# Tuning a minibinder for a Rothia DUF6318 protein

Our target is a DUF6318 domain-containing protein from Rothia.

Target sequence: MTSSSSKPVALSRRAVLGAGGVGLAAVLSACARTVHPPVDTAASESASASASASPTLPSANKSYKGKVTFDNFEKNGEYVPATAEKKAQNVPKPIMPEKVQELSIDGIYALIGYWISSFNYLALTGDIEPMKKTDLSTDYTKELEPMIKLYETGRGWIYDTSEPMSVYLLTDTPTQIEGDRILYYWRARSLVDQNAKRHLTEGDNRDKALTGAEDSQGQAMRIVVEYKEGAWFMSTQKDKDGDKSTESASPSAS

Starting minibinder: RRRRFRLRRYRQLLFLIGYFLRQFFSDSDDPELREAGEKYEEKLKELQEEFEEEEEEEEEEEEE

Predicted complex (target, then binder):
């Protein structure tokens, strides 16, 4: 992914100013369904029935270790990077690639690339629609509402970056999680672009770098994905006991 | 490869990205934005503790 092509930046008010609820609710239901049709043609076999043994993906003859790349974007006109004075215009919008429908490591990698690009799109535009197609849970969507509202009301944006977040895979291939679901995880590290800044239109601390020295090494994470309904999705489910605690807790345990 | 270990907390991936959003809202004069940043910081600490617990359990599976 060449500099994420989406060198996107915030510039002006976003047309997607639906008061918080509009974008989130519609995205959860519509985007998930919209993605399914293309996927169903790729993987209709059921890998069910084996006790605690789901199918193993075909071996890859290459390493996926390193920075995740992605290159499947919709053209939205001439991209204009954000500055402290205006948010970006025409940020390239990630499109879910058909590769995500393949029951393979390439499919996992494509989903991860789409997911990271969708987060960066949200960070640069306030538009969560692409990210919701990764099967993002309602709880995680609620955690993102403050950013969405900020863009919706024109009160702030990110600038001086086209790729706010980068993700680095730490192993050559992902690890299969044993069970009757087709689950994999990939150890990763995420990094915030050291040049990234945020602008707020009011107050005294209007312009601020998004990173300090403590952010230079990034944040370790596990990326968990599940193959279901003919495609790879980000897995956001947890053990049932955790579900109860997540729902009752602070603003977003999820 | 296959692991018997069953991950119990999937949401850490997304909330680790929320660390980014905490930085966005910190030091804001707007009370609502500052409150959002504080909530992210509290939740991030909880998730980091859960992540550390999962790292300890996974050590039994890292038999390289």
């Amino acid at each position: 992914m060449t500099s994420s092509s989406s060198k996107p930046v915030a510039l002006s008010r976003r047309a997607v100013l639906g008061a918080g609820g509009v974008g989130l609710a519609a995205v959860l239901s519509a985007c998930a369904r919209t993605v399914h049709p293309p996927v169903d043609t790729a993987a209709s076999e059921s890998a069910s029935a084996s006790a605690s043994a789901s199918p193993t993906l075909p071996s890859a003859n290459k390493s996926y270790k390193g920075k995740v790349t992605f290159d499947n974007f919709e053209k939205n006109g001439e991209y204009v990077p954000a500055t402290a004075e205006k948010k970006a215009q025409n940020v390239p919008k990630p499109i879910m690639p058909e590769k995500v429908q393949e029951l393979s490591i390439d499919g996992i990698y494509a989903l991860i690339g789409y997911w990271i690009s969708s987060f960066n799109y949200l960070a640069l535009t306030g538009d969560i629609e692409p990210m919701k197609k990764t099967d993002l849970s309602t709880d995680y969507t609620k955690e993102l509402e403050p950013m969405i509202k900020l863009y919706e009301t024109g009160r702030g944006w990110i600038y001086d970056t086209s790729e706010p977040m980068s993700v680095y895979l730490l192993t050559d291939t992902p690890t299969q999680i044993e069970g009757d679901r087709i689950l994999y995880y990939w150890r990763a590290r995420s990094l915030v672009d050291q040049n990234a800044k945020r602008h707020l239109t009011e107050g005294d601390n209007r312009d601020k770098a998004l990173t300090g020295a403590e952010d230079s090494q990034g944040q370790a994470m596990r990326i968990v994905v599940e193959y279901k309904e003919g495609a790879w999705f980000m897995s956001t489910q947890k053990d049932k006991d955790g579900d109860k605690s997540t729902e009752s807790a602070s603003p977003s345990a999820s | 490869r296959r692991r018997r270990f069953r991950l119990r907390r999937y949401r850490q991936l997304l909330f680790l990205i929320g660390y980014f959003l905490r930085q966005f809202f910190s030091d804001s004069d707007d009370p609502e934005l500052r409150e959002a940043g504080e909530k992210y910081e509290e939740k991030l600490k909880e998730l980091q503790e859960e992540f550390e617990e999962e790292e300890e359990e996974e050590e039994e599976e890292e038999e390289e």

Every structure and outcome here comes from computation, not from experiment.

## R1K/R9H/F24L

Let's begin with R1K/R9H/F24L. The binder's Arg1 and Arg9 hold nothing, while its Phe24, on the first helix, lies against target Met147, Leu150, Trp157 and Ile158. Grafting these mutations onto the parent sequence leaves its predicted grip about unchanged, so the parent stays. His9 finds target Val224. Leucine gives up Leu150 and Trp157 but keeps the backbone hydrogen bond to target Arg198, so the ring seems dispensable.

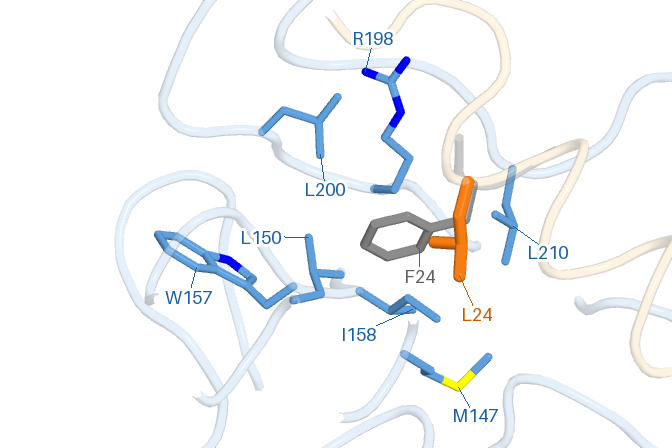
F24L beside target Met147, Leu150 and Ile158, with the old side chain gray, the new one orange and target residues blue. Throughout, dashed lines are the polar contacts of just the one model drawn; the text follows the consensus of the predictions, so the two can differ.

## S28V/D30A

Now to the loop between the binder's helices, where Ser28 grazes target Arg198 and Leu200, and Asp30 forms a salt bridge with target Arg155. The S28V/D30A variant is predicted to bind worse. It has no reliable placement, so we can only suspect the missing charge or valine's stiffening of the loop.

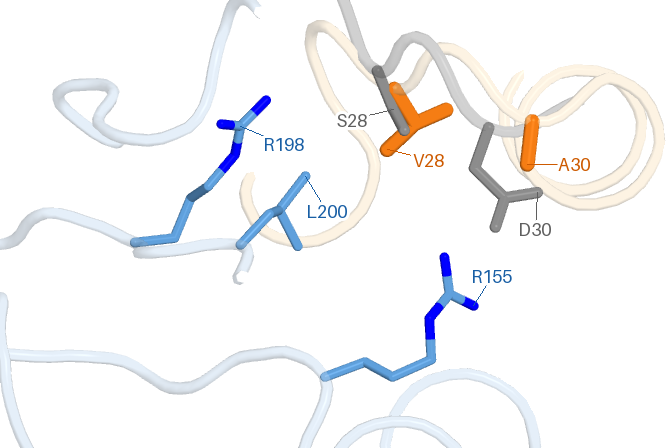
S28V/D30A laid onto the parent's pose, near target Arg155, Arg198 and Leu200.

## R11F/F25L

The binder's Arg11 brushes target Tyr140, and its Phe25 rests on target Pro146. The thing to know about R11F/F25L is that it weakens the modelled interaction. Phe11 finds no partner, and Leu25 still reaches the proline as the binder moves. These contacts don't explain the loss.

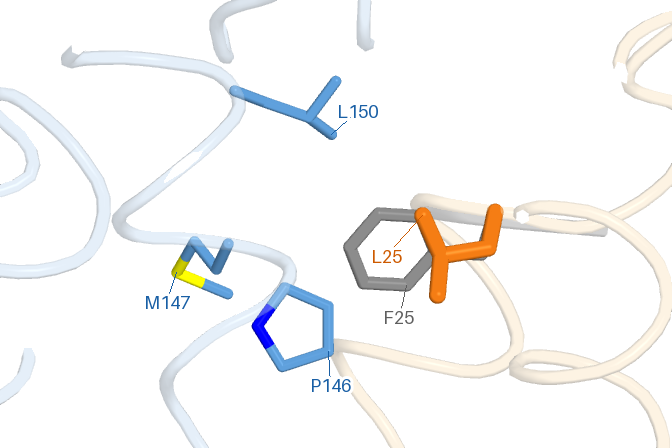
F25L near target Pro146, Met147 and Leu150.

## Q12D/F20M/F24R

All three mutations fall on the first helix. The binder's Gln12 skims target Arg222, Phe20 nestles among target Phe119, Met147, Ile158 and Val192, and Phe24 covers the adjoining patch. Grafting on Q12D/F20M/F24R greatly loosens the predicted grip, and no trustworthy pose emerges. Putting arginine's charge in greasy surroundings is a plausible cost, though we can't separate the three.

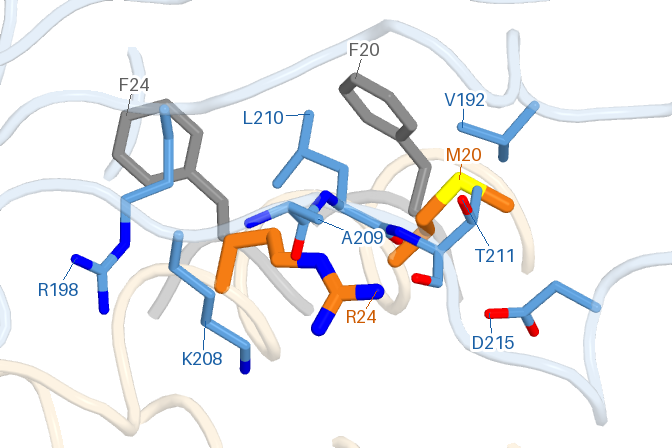
F24R and F20M laid onto the parent's pose, with target Val192, Arg198 and Leu210.

## L14I/D29A

The binder's Leu14 leans on target Tyr140, and its Asp29 hydrogen-bonds to the backbone of target Asp204, despite their like charges. The L14I/D29A variant is expected to bind worse. Its position is too uncertain for us to read contacts, and the cause stays open.

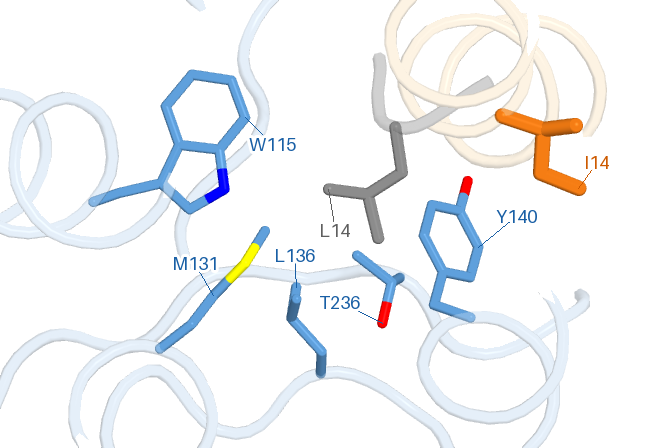
L14I near target Trp115, Leu136 and Tyr140.

## Q48Y/E62M

On the second helix, the binder's Gln48 just reaches target Gln219, and Glu62 has no partner. What Q48Y/E62M does is weaken the computed interaction. The binder shifts, and neither new side chain engages the target. Binder Leu13 loses target Met234, so the cost may be indirect.

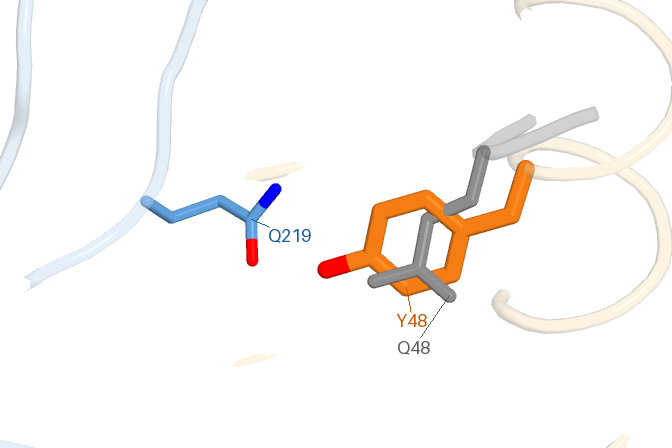
Q48Y with target Gln219.

## R11D/I17F

Back near the first helix, the binder's Arg11 only brushes target Tyr140, and Ile17 only brushes target Phe119. Grafting on R11D/I17F improves the predicted grip, and this candidate becomes the parent sequence. In an adjusted pose, Phe17 settles against Phe119 and target Met131, while Asp11 sits near the like charge of target Glu143. Fuller hydrophobic packing is a tempting explanation, but neither mutation is tested alone.

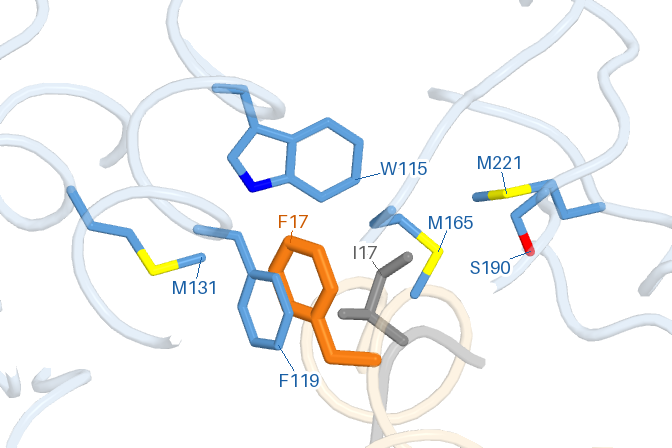
I17F among target Trp115, Phe119 and Met131.

## L16F/G18F/F24L

In our new parent, Leu16 touches target Trp115, Gly18 touches nothing, and Phe24 occupies the patch around target Met147 and Ile158. The L16F/G18F/F24L variant is predicted to bind better, and we carry it forward. Phe16 spreads across target Phe119, Met165, Ser190, Val192 and Met221, Phe18 meets target Glu143, and Leu24 holds much of its patch. The added rings probably bury more surface, and replacing glycine may steady the helix.

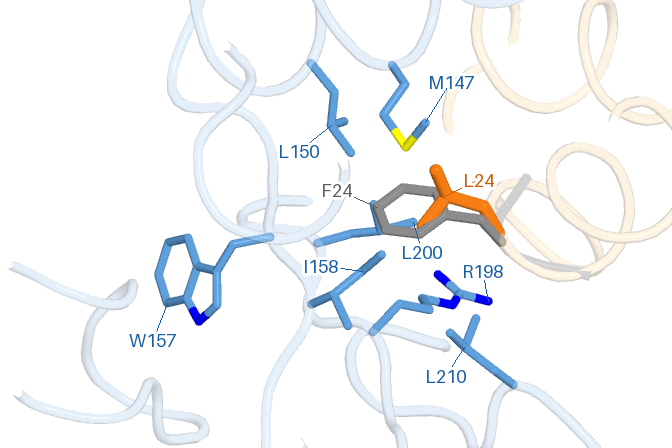
F24L with target Met147, Leu150, Ile158 and Leu210.

## R2A/L14M/K39P

Here the binder's Arg2 lies near the like-charged target Arg222, Leu14 meets target Tyr140, and Lys39 grazes target Glu143. The point about R2A/L14M/K39P is that it weakens the predicted interaction. Met14 keeps Tyr140 and adds Glu143, while Ala2 and Pro39 make no lasting contact. Proline lacks the backbone hydrogen a helix relies on, so it may disturb the second helix.

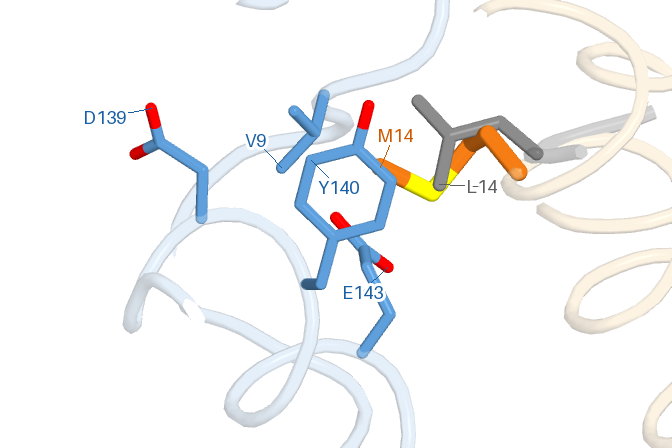
L14M near target Tyr140 and Glu143, with the old binder laid onto the new pose.

## F5Y/F25I

The binder's Phe5, in the leading loop, has no regular partner, and Phe25 covers target Pro146 and Leu150. Grafting on F5Y/F25I leaves the modelled grip roughly where it was, and we keep the parent. Neither new residue holds the target, which suggests that the contacts at position 25 aren't essential.

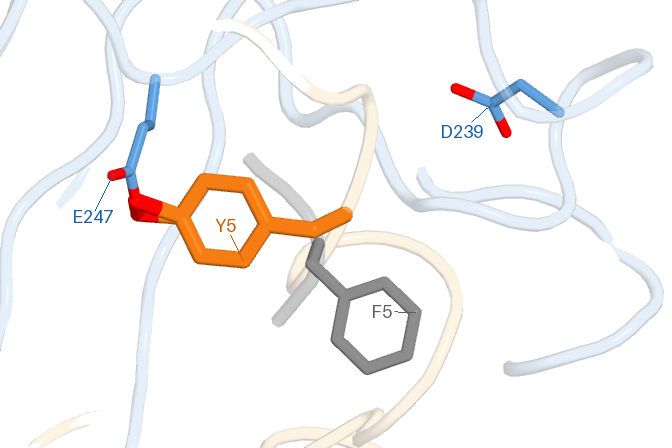
F5Y with target Asp239 and Glu247.

## L7T/F17A

The binder's Leu7 skims target Gln237, while Phe17 sits among target Trp115, Phe119, Leu136, Tyr140 and Leu144. The L7T/F17A variant is predicted to bind about as well, so the parent stands. Thr7 is free, and Ala17 keeps only Tyr140. Notice how much packing goes without an evident cost: with Phe16 now nearby, a ring at 17 may be optional.

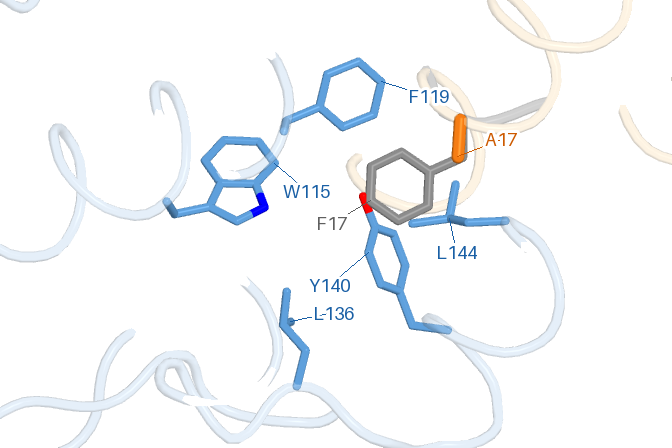
F17A among target Trp115, Phe119, Tyr140 and Leu144.

## F5Y/F16L/F25V

Again the binder's Phe5 is unengaged and Phe25 covers target Pro146 and Leu150, while Phe16 fills the site around target Met165, Ser190 and Val192. The thing about F5Y/F16L/F25V is that it weakens the computed interaction. Tyr5 meets target Arg222, Val25 loses its patch, and Leu16 no longer reaches Ser190 or Val192. F5Y and lost contacts at 25 were tolerated earlier, so I suspect the smaller residue at 16, without proof.

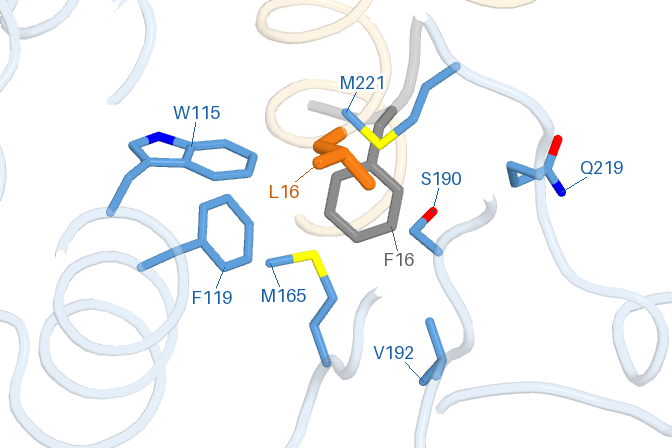
F16L among target Phe119, Met165, Ser190, Val192 and Met221.

## F17W/S26E/K39A

The binder's Phe17 lies by target Phe119 and Tyr140, Ser26 hydrogen-bonds to target Lys208, and Lys39 grazes target Glu143. Grafting on F17W/S26E/K39A leaves the predicted grip much the same, and the parent stays. Trp17 trades target Trp115 for Met131, Glu26 forms a salt bridge with Lys208, and Ala39 is free. Position 17 appears to accept very different sizes.

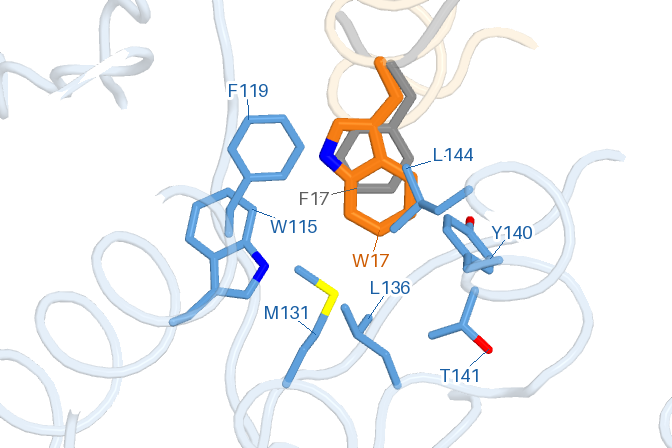
F17W among target Phe119, Met131, Tyr140 and Leu144.

## F20S/D29K/L33M

The binder's Phe20 fills the pocket lined by target Phe119, Ala123, Ile158 and Val192. Its Asp29 bonds to target Asp204, and Leu33 touches target Leu150 and Leu200. The F20S/D29K/L33M variant is expected to bind about as well, and isn't adopted. Ser20 nearly vacates the pocket, Lys29 lies against target Gly203, and Met33 reaches target Pro146, Lys149 and Leu150. Removing the like-charge pair might compensate, but the contacts don't really explain this tolerance.

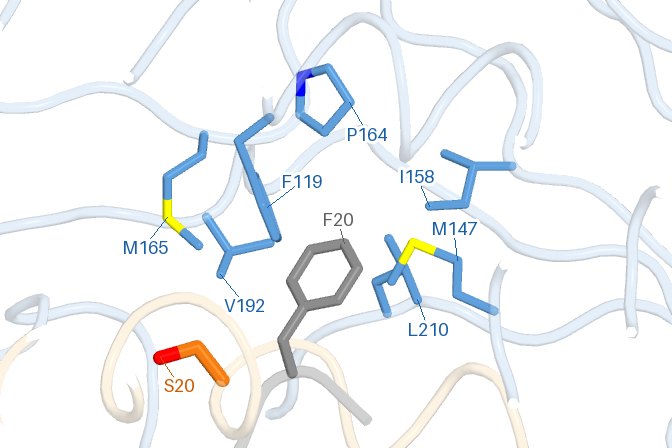
F20S with target Phe119, Ile158, Met165 and Val192.

## R4H/F20Y

The binder's Arg4 has no partner, and Phe20 sits in that same pocket, reaching target Ala123 and Pro164. What R4H/F20Y does is sharply weaken the predicted interaction. His4 stays free, while Tyr20 loses Ala123 and Pro164 as the binder is displaced. Since serine was tolerated in another combination, the likely trouble is a large ring pushing a hydroxyl into a snug, nonpolar space.

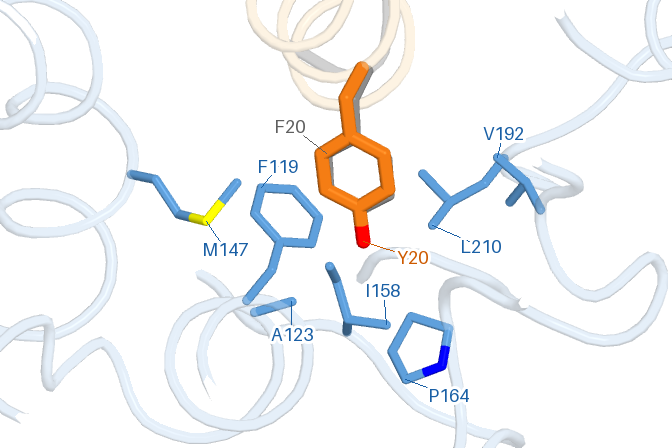
F20Y among target Phe119, Ala123, Ile158 and Pro164.

## L13I/F15L

Early in the first helix, the binder's Leu13 touches target Trp115, Tyr140 and Met221, and Phe15 touches target Gln219. Grafting on L13I/F15L improves the modelled grip, giving us a new parent sequence. Ile13 keeps Trp115 and Tyr140 and reaches target Ile223, Met234 and Thr236, while Leu15 takes over Met221. Shape seems to matter here, since isoleucine is no larger than leucine, though the two mutations share the credit.

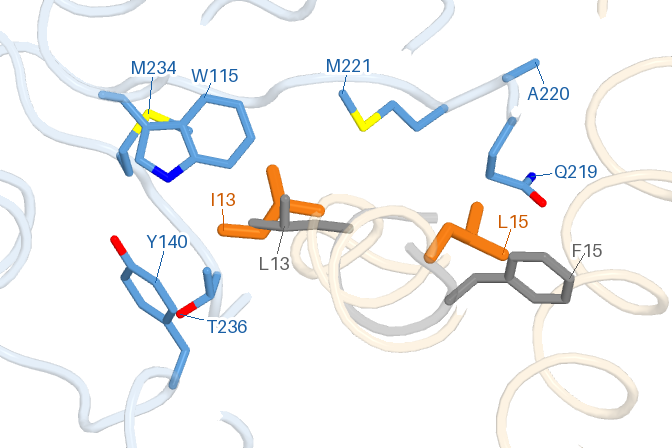
L13I/F15L with target Trp115, Tyr140, Gln219, Met221 and Met234.

## R8K/Q23K

The binder's Arg8 brushes target Lys238, and Gln23 hydrogen-bonds to target Lys208 and Asp215. The R8K/Q23K variant is predicted to bind about as well, so we keep the parent. Lys8 behaves like the arginine, and Lys23 swaps those bonds for salt bridges with target Glu214 and Asp215. That looks like an even trade.

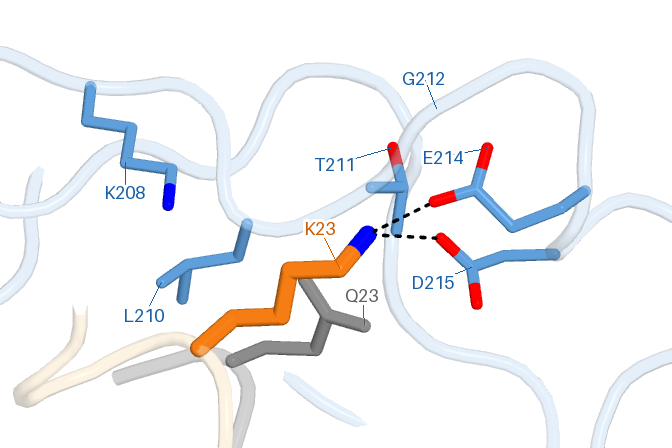
Q23K near target Lys208, Glu214 and Asp215.

## R8L/I13L/D27N

The binder's Arg8 brushes target Lys238, Ile13 reaches target Ile223 and Thr236, and Asp27 pairs with target Lys208. The thing to know about R8L/I13L/D27N is that it weakens the predicted interaction. Leu8 makes only glancing contacts, Leu13 loses Ile223 and Thr236, and Asn27 cannot keep the salt bridge. Either loss could contribute.

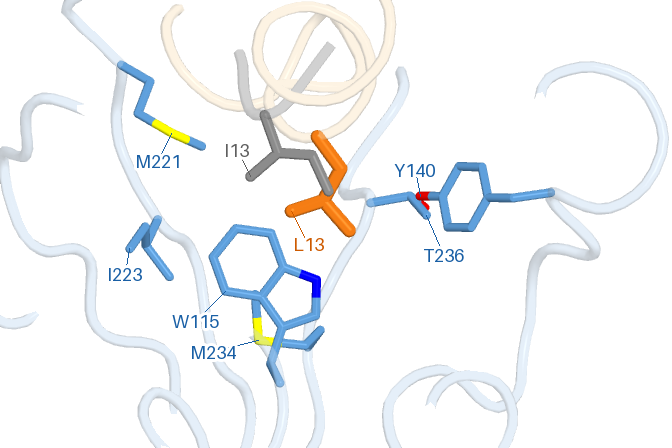
I13L among target Trp115, Tyr140, Ile223, Met234 and Thr236.

## R11D/L13I/F15L/L16F/I17F/G18F/F24L

Our best design carries these mutations. It is predicted to bind far better than the starting minibinder, with a confidently modelled interface.

Final sequence: RRRRFRLRRYDQILLFFFYFLRQLFSDSDDPELREAGEKYEEKLKELQEEFEEEEEEEEEEEEE

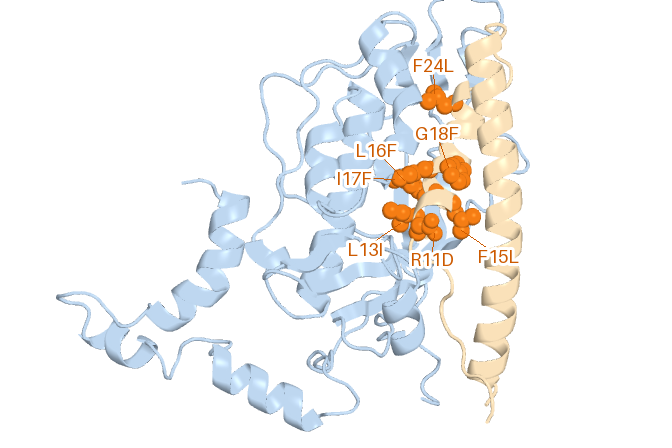
The final complex, with the target pale blue, the binder pale orange and the side chains that differ from the start as orange spheres.

So what does this target want? The predictions favor a first helix with a well-fitted hydrophobic face, though every lesson comes from combined mutations. They favor isoleucine at binder position 13, toward target Trp115, Ile223 and Met234, alongside leucine at 15. Phenylalanine suits position 16, against target Phe119, Met165 and Met221, and arrives with another at 18. At 20, phenylalanine fills the pocket by target Ala123 and Ile158, although one candidate manages with serine. Leucine suffices at 24, and position 17 accepts alanine, phenylalanine or tryptophan.

Around that face, the favored design keeps acidic partners for the target's positive charges: binder Asp27 for Lys208, Asp30 for Arg155, and Glu54, Glu55 and Glu58 for Arg222. Candidates that neutralize Asp27 or Asp30 fare worse, while those glutamates remain untested.

The predictions argue most strongly against tyrosine at binder position 20 and against Q12D/F20M/F24R, which puts charge on the hydrophobic face. They also caution against proline in the second helix, replacing Leu14 and shrinking Phe16. Extra salt bridges from binder positions 23 and 26 bring no clear predicted gain.